Engineer: How does a binder grip a patch of helices and loops where small nonpolar side chains lie among glutamates and polar groups? That is the problem for this nanobody, whose target is a response regulator transcription factor from Gammaproteobacteria.

The target sequence: MKPPLIYVLDDDDSVRIALDSYIRCLGFNVETFSSGRQLLASAHLVEVSCVISDVQMPAMNGFDVLAALQQMQPPVPVILLTAFFEDCLKRKALALGATAFLSKPFSSAEMLKALEAVL

The starting nanobody: QVQLQESGGGLVQPGGSLRLSCAASGDTFSIKAMGWYRQSPGKQRELVATINTDDETRHVYSVKGRFTISRENAKNAWYLQMNSLKPEDTGVYYCHAAYLKYAESWGQGTQVTVSS

Backbone model:
């Protein structure tokens, strides 16, 4: 059985590296991106099981990425991460179809629950 | 390097059909995903449909049931069959190839105009 492929999107190099290692330790394949544009044009977009994306990014923020992925058929599940957690932003993200909206740092329990809901 | 050439665009009436073709030449063994994007006047270029080397596909919701992407590996070609065309489908259509390590190639674009 092939591990599911998870896309990780964050423009901060150190955060992206830490997420890559963490998600791989959970037993998933990972491909990382520093921009939403690269992610949306990527070679494995058809196969990806879930996208974990930062919200605060220049040019194409996490809500822009969510909107693009939600217009696809089949849709691509999206987990959003933010250093600036607010309940109103969480409600907005979930109303727009995000699977989860988590703070950075997040608890392992929160991330595992979100990934299990997708996979 | 991979060179991509589109063909099959043109002017059609609403409800009509077109078949776009993309021919790839060069180092085609590196291609991992093949696709079509479009750019309507005043809008950003958007994915229309993509297909991988296992023939799994994704498409934008607005073309569901009307457009079909397919490929012909022996000819290094992929196609977009566009049925039930609407004026909203008007734009420049680009074929696209994606490779590992975030690399990609684009065609020059072919105009599709849906107008009565």

Analyst: All the structures and binding outcomes we discuss are computed, not measured. Residues are numbered sequentially along each chain, without an antibody numbering scheme.

Engineer: The first trial is N52T/L100V. The binder's Asn52, in CDR2, hydrogen-bonds to target Glu47 and rests against it, while Leu100, in CDR3, grazes target His44. Does the pair weaken binding?

Analyst: Yes, predicted binding is far weaker, and no reliable bound arrangement emerges. The shorter threonine may fail to reach Glu47, but either mutation could be responsible.

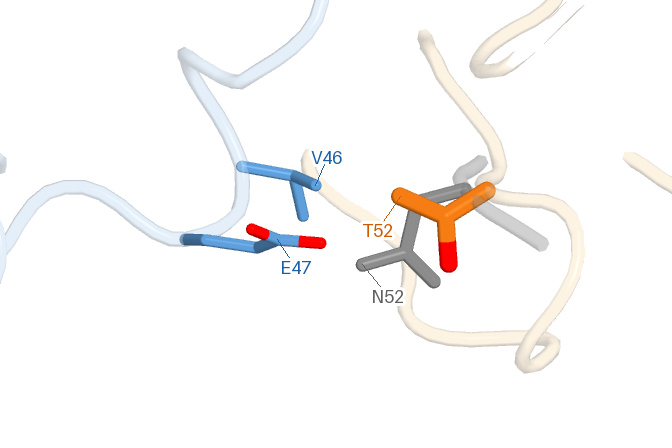
N52T beside target Val46 and Glu47, with the old side chain gray, the new one orange and target residues blue. Dashes in these pictures mark polar contacts in a single prediction; the text follows the consensus of the predictions, so the two can differ.

Engineer: In CDR2, Glu56 sits near the like charge of target Glu47, and His59 lies against target Gln73, bonding to its backbone through both main chain and side chain. Sort E56R/H59I into stronger binder, weaker binder or no change.

Analyst: A much stronger binder, by prediction, so it becomes the running best. Arg56 rests on target Val46, and Ile59 keeps just the main-chain bond to Gln73. Binder Arg58 gains contact with target Leu45 but loses a bond to the backbone of target Val46. Relief of charge repulsion plausibly helps, though binder Asp54 now approaches Glu47, and neither mutation can take sole credit.

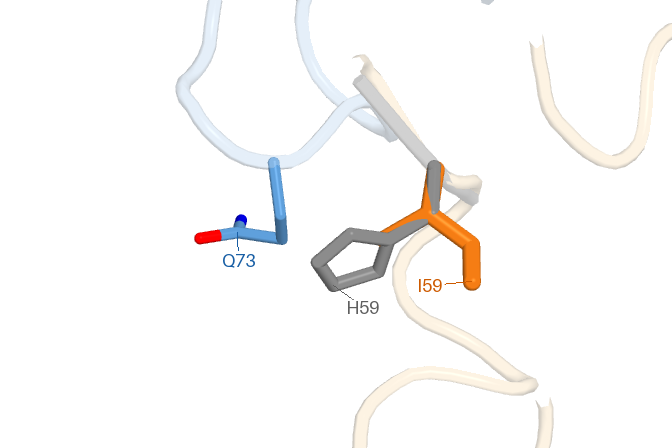
H59I beside target Gln73.

Engineer: Ala33, in CDR1, sits against target Ala43. Does A33S leave binding intact?

Analyst: No, it impairs modelled binding. Serine still touches Ala43, so perhaps its hydroxyl is a poor fit beside that methyl group.

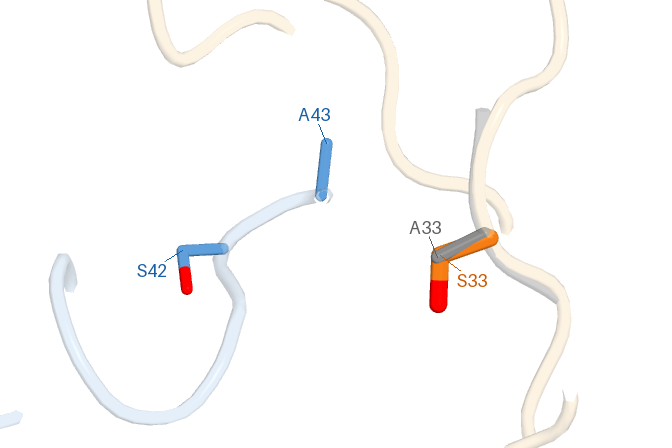
A33S with target Ser42 and Ala43.

Engineer: L100D replaces the CDR3 leucine that skims target His44. How does this binder compare with the running best?

Analyst: It is predicted to bind better, and the mutation is kept. Asp100 hydrogen-bonds to His44, a gain that seems to outweigh its nearness to negatively charged target Glu31.

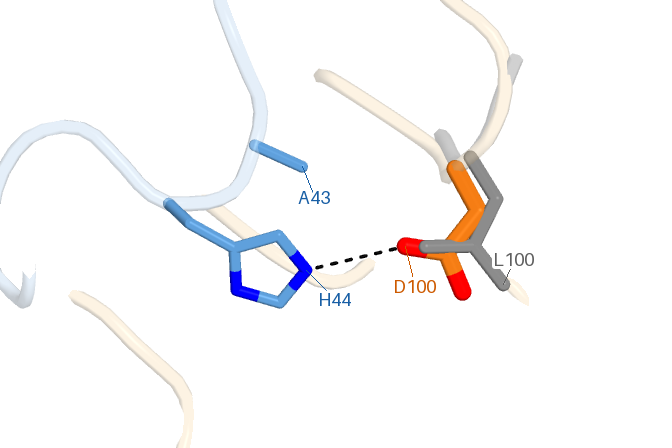
L100D with target Ala43 and His44.

Engineer: In CDR2, Arg58 now hydrogen-bonds to the backbone of target Leu45, Val46, Val48 and Pro74, and lies against Leu45, Val46, Pro74 and Val76. Report the expected outcome of R58Q.

Analyst: Likely much impaired relative to the running best. Gln58 touches target Val46, Met72 and Pro74, but bonds only to the Pro74 backbone. Glutamine probably lacks the reach and the spread of hydrogen-bond donors that let arginine bridge these carbonyls.

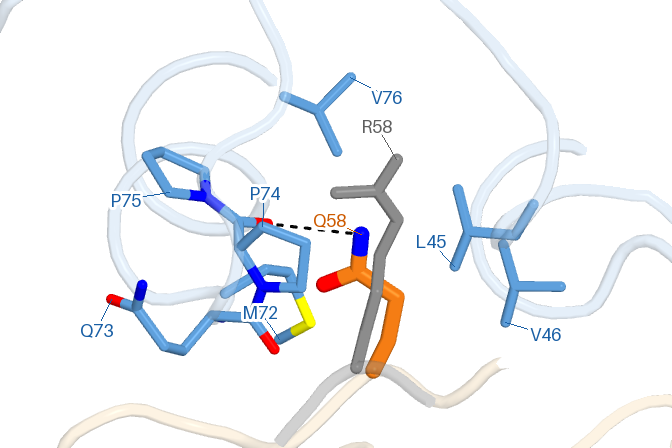
R58Q among target Leu45, Val46, Met72, Pro74 and Val76.

Engineer: Binder Ile59 pairs backbone to backbone with target Gln73. Does I59V strengthen the hold?

Analyst: No, computed binding gets weaker. Valine keeps the same bond, so the contacts don't explain the loss.

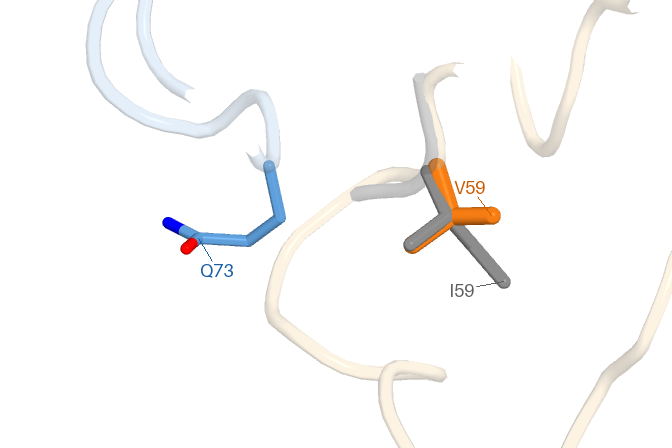
I59V beside target Gln73.

Engineer: R58Y puts an aromatic ring in place of the arginine linking the target backbone around Val46 and Pro74. Does it weaken binding?

Analyst: Yes, severely, in the prediction. Tyr58 meets target Leu45 and Met72 without those hydrogen bonds, and the nanobody shifts. New contacts form with target Ala41 and Val46, but CDR1 leaves target Ala43, and framework Tyr37 loses its bond to target Leu40. Ring packing apparently cannot replace arginine's network.

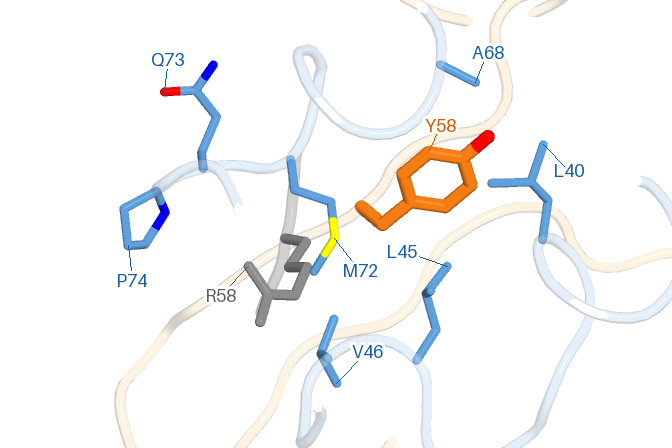
R58Y among target Leu40, Leu45, Val46, Met72 and Pro74.

Engineer: Lys32, in CDR1, leans on target Ala43, which Tyr99, in CDR3, only brushes. Is K32Y/Y99I a stronger binder, a weaker one or unchanged?

Analyst: A far weaker binder is predicted, with no dependable placement on the target. A ring at position 32 might crowd Ala43, but the two effects can't be separated.

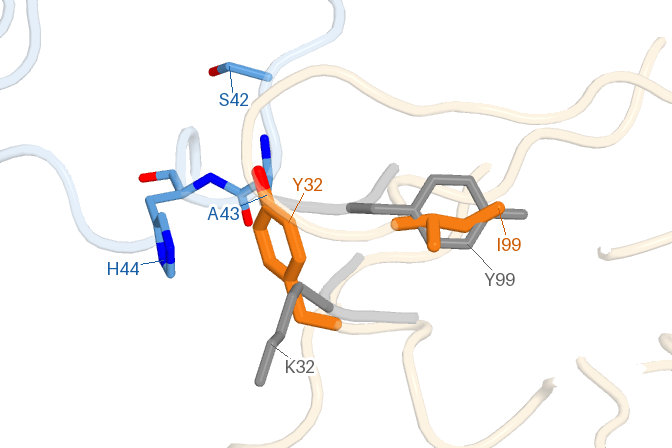
K32Y/Y99I laid onto the earlier design's pose, near target Ser42, Ala43 and His44.

Engineer: Thr50, in CDR2, lightly touches target Val46, and binder Asp100 bonds to target His44 near Glu31. Does T50R/D100T leave binding intact?

Analyst: No, it greatly impairs predicted binding, and the bound geometry is uncertain. Arginine may be too large for that space, losing the aspartate may cost the His44 bond, or both.

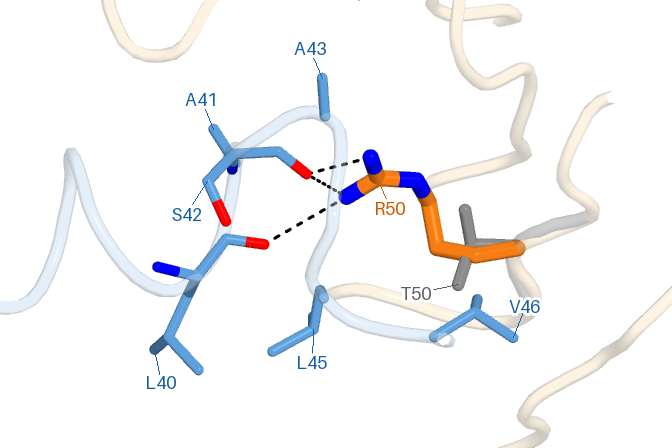
T50R near target Leu40, Ala43, Leu45 and Val46.

Engineer: Thr57, in CDR2, makes only glancing contact with target Val46, Gln73 and Pro74. Following T57F, how does the binder compare with the running best?

Analyst: It binds better in the model and becomes the running best. Phe57 touches the same residues just as lightly, while binder Arg56 and Arg58 lose their packing against target Val46 and Leu45, respectively. These contacts don't account for the gain.

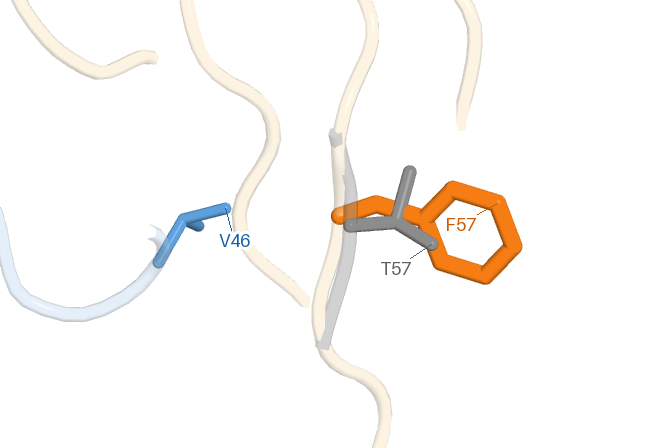
T57F beside target Val46.

Engineer: Binder Arg58 retains its bonds to the target backbone and rests on target Val46 and Val76. What is the expected outcome of R58F?

Analyst: Likely heavily impaired. Phe58 settles against target Leu45, Gln71 and Met72, and the binder moves: its Tyr37 switches from target Leu40 to Ala41, and CDR1 loses target Ala43. The probable cause is that a phenyl ring offers carbonyls no hydrogen-bond donor.

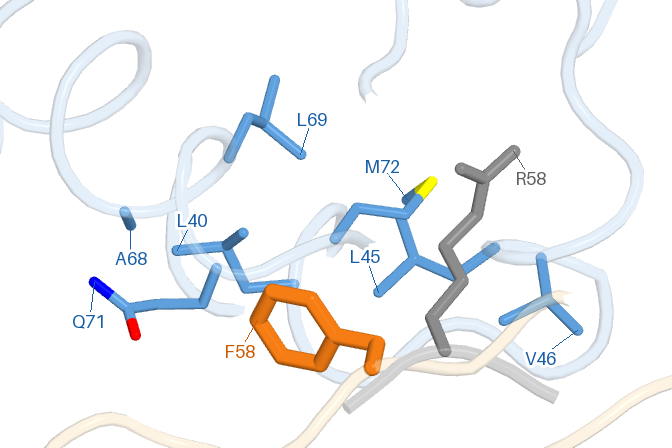
R58F among target Leu45, Val46, Gln71 and Met72.

Engineer: R58Y comes up again, replacing the same backbone-bonding arginine, now with Phe57 next door. Does it strengthen the hold?

Analyst: No, modelled binding gets much weaker. Tyr58 touches target Leu45, Gln71 and Met72, with the same rearranged contacts as phenylalanine. Its hydroxyl seems no substitute for a guanidinium group, with either neighbour.

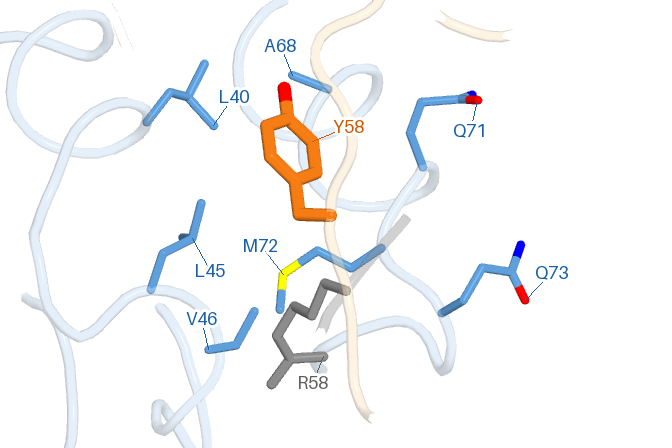
R58Y among target Leu45, Val46, Gln71 and Met72.

Engineer: R58E/A98L changes that arginine together with CDR3's Ala98, which sits against target Ala43. Does this weaken binding?

Analyst: Yes, the predicted loss is large, and no trustworthy complex results. Glutamate should be unwelcome among carbonyl oxygens and leucine could crowd Ala43, though this trial cannot divide the blame.

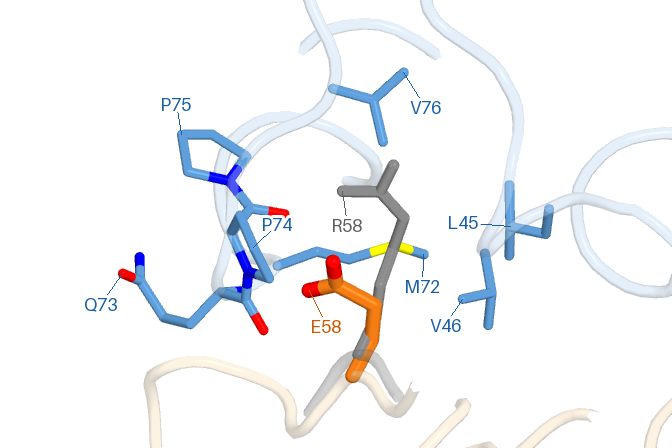
R58E laid onto the earlier design's pose, near target Leu45, Val46, Pro74 and Val76.

Engineer: Tyr102, in CDR3, bonds to the backbone of target Thr32 and lies against target Phe33 and Gln38. Which bin does Y102N fall in: stronger, weaker or no change?

Analyst: Essentially no change is predicted, and the running best keeps tyrosine. Asn102 retains only the Phe33 contact, suggesting that the Thr32 bond and Gln38 contact add little.

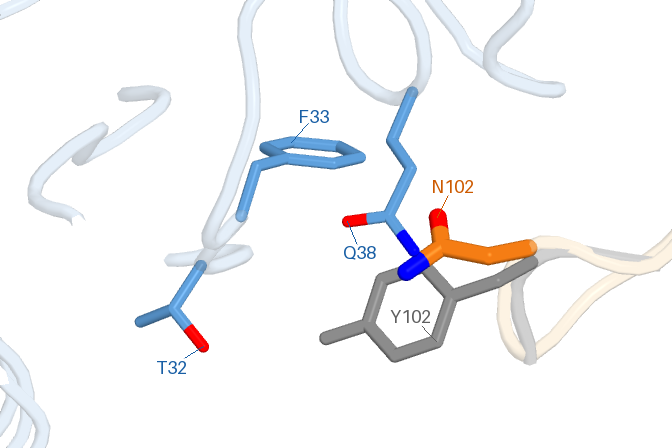
Y102N with target Thr32, Phe33 and Gln38.

Engineer: Y102W puts a larger ring in place of that tyrosine beside target Thr32, Phe33 and Gln38. Does it leave binding intact?

Analyst: No, computed binding is impaired. Trp102 lies against Thr32 and Phe33 without the hydrogen bond. Asparagine loses that bond at no apparent cost, so tryptophan's bulk is the likelier problem.

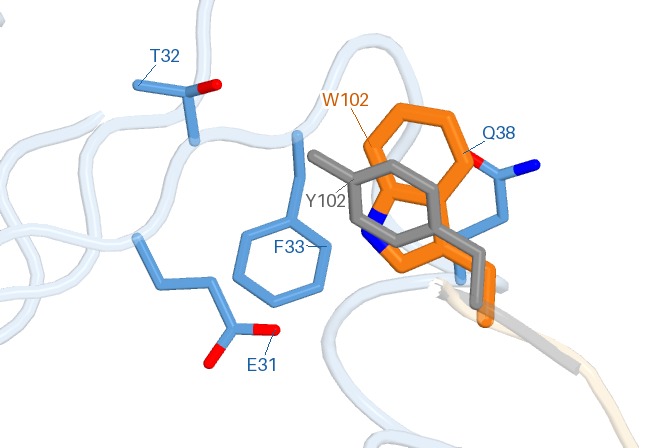
Y102W with target Glu31, Thr32, Phe33 and Gln38.

Engineer: A33T alters the CDR1 alanine resting on target Ala43. How does it compare with the running best?

Analyst: It is expected to bind far worse, although Thr33 keeps the contact and adds a hydrogen bond to the Ala43 backbone. Taken with serine, this suggests a tight spot where extra size or polarity costs more than a new bond returns.

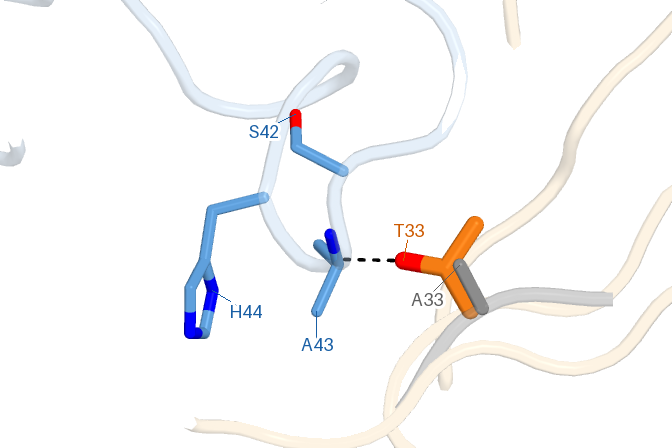
A33T with target Ser42, Ala43 and His44.

Engineer: R58E alone reverses the charge of the side chain bonded to target Leu45, Val46, Val48 and Pro74. Report the expected outcome.

Analyst: Likely greatly impaired, with no well-defined way of sitting on the target. The mutation is damaging even without A98L, presumably because a carboxylate cannot donate hydrogen bonds and repels carbonyl oxygens.

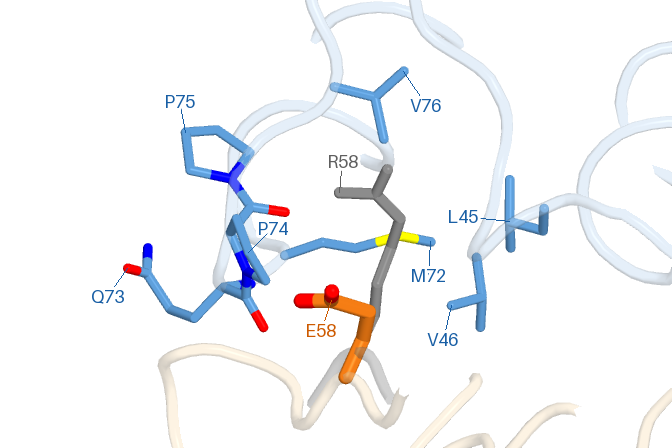
R58E laid onto the earlier design's pose, among target Leu45, Val46, Met72 and Pro74.

Engineer: Binder Tyr99 has only marginal contact with target Ala43. Does Y99L strengthen the hold?

Analyst: No, predicted binding gets weaker. Leu99 still brushes Ala43, but binder Asp100 loses its bond to target His44, and binder Tyr102 parts from target Gln38. Tyr99 may help shape CDR3 for its neighbours.

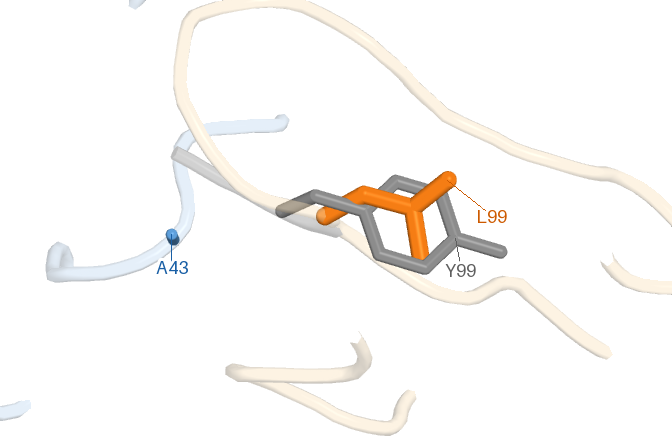
Y99L beside target Ala43.

Engineer: Which design is best overall?

Analyst: The one carrying E56R/T57F/H59I/L100D. It is predicted to bind far better than the start, with a confidently modelled interface.

Its sequence: QVQLQESGGGLVQPGGSLRLSCAASGDTFSIKAMGWYRQSPGKQRELVATINTDDRFRIVYSVKGRFTISRENAKNAWYLQMNSLKPEDTGVYYCHAAYDKYAESWGQGTQVTVSS

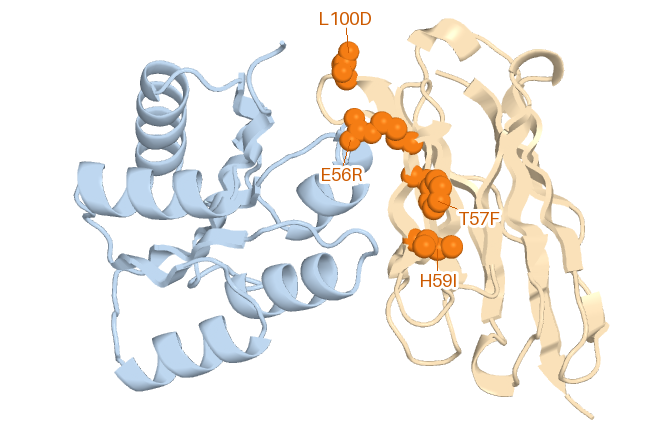
The whole final complex, with the target pale blue, the binder pale orange and side chains that differ from the start as orange spheres.

Engineer: So what does this target want from a binder?

Analyst: Above all, the predictions favor arginine at binder position 58, donating hydrogen bonds to the backbone of target Leu45, Val46, Val48 and Pro74. Around it they favor Arg56 with Ile59, a pair whose gain is shared, and Phe57, for reasons the contacts don't show. Isoleucine is also preferred to valine at 59. In CDR3 they favor Asp100 as a polar partner for target His44, with Tyr99 beside it.

Binder Lys32, Ala33 and Ala98 gather around target Ala43, and position 33 does best small and nonpolar. Binder Asn52 bonds to target Glu47, while framework Tyr37 and Tyr61 bond to the backbone of target Leu40 and Gln71. Of these, only position 33 is changed on its own, so the case for keeping the others rests mainly on their modelled contacts.

The predictions argue against glutamine, glutamate or aromatic rings at 58, serine or threonine at 33, leucine at 99 and tryptophan at 102, although that last position tolerates the smaller asparagine.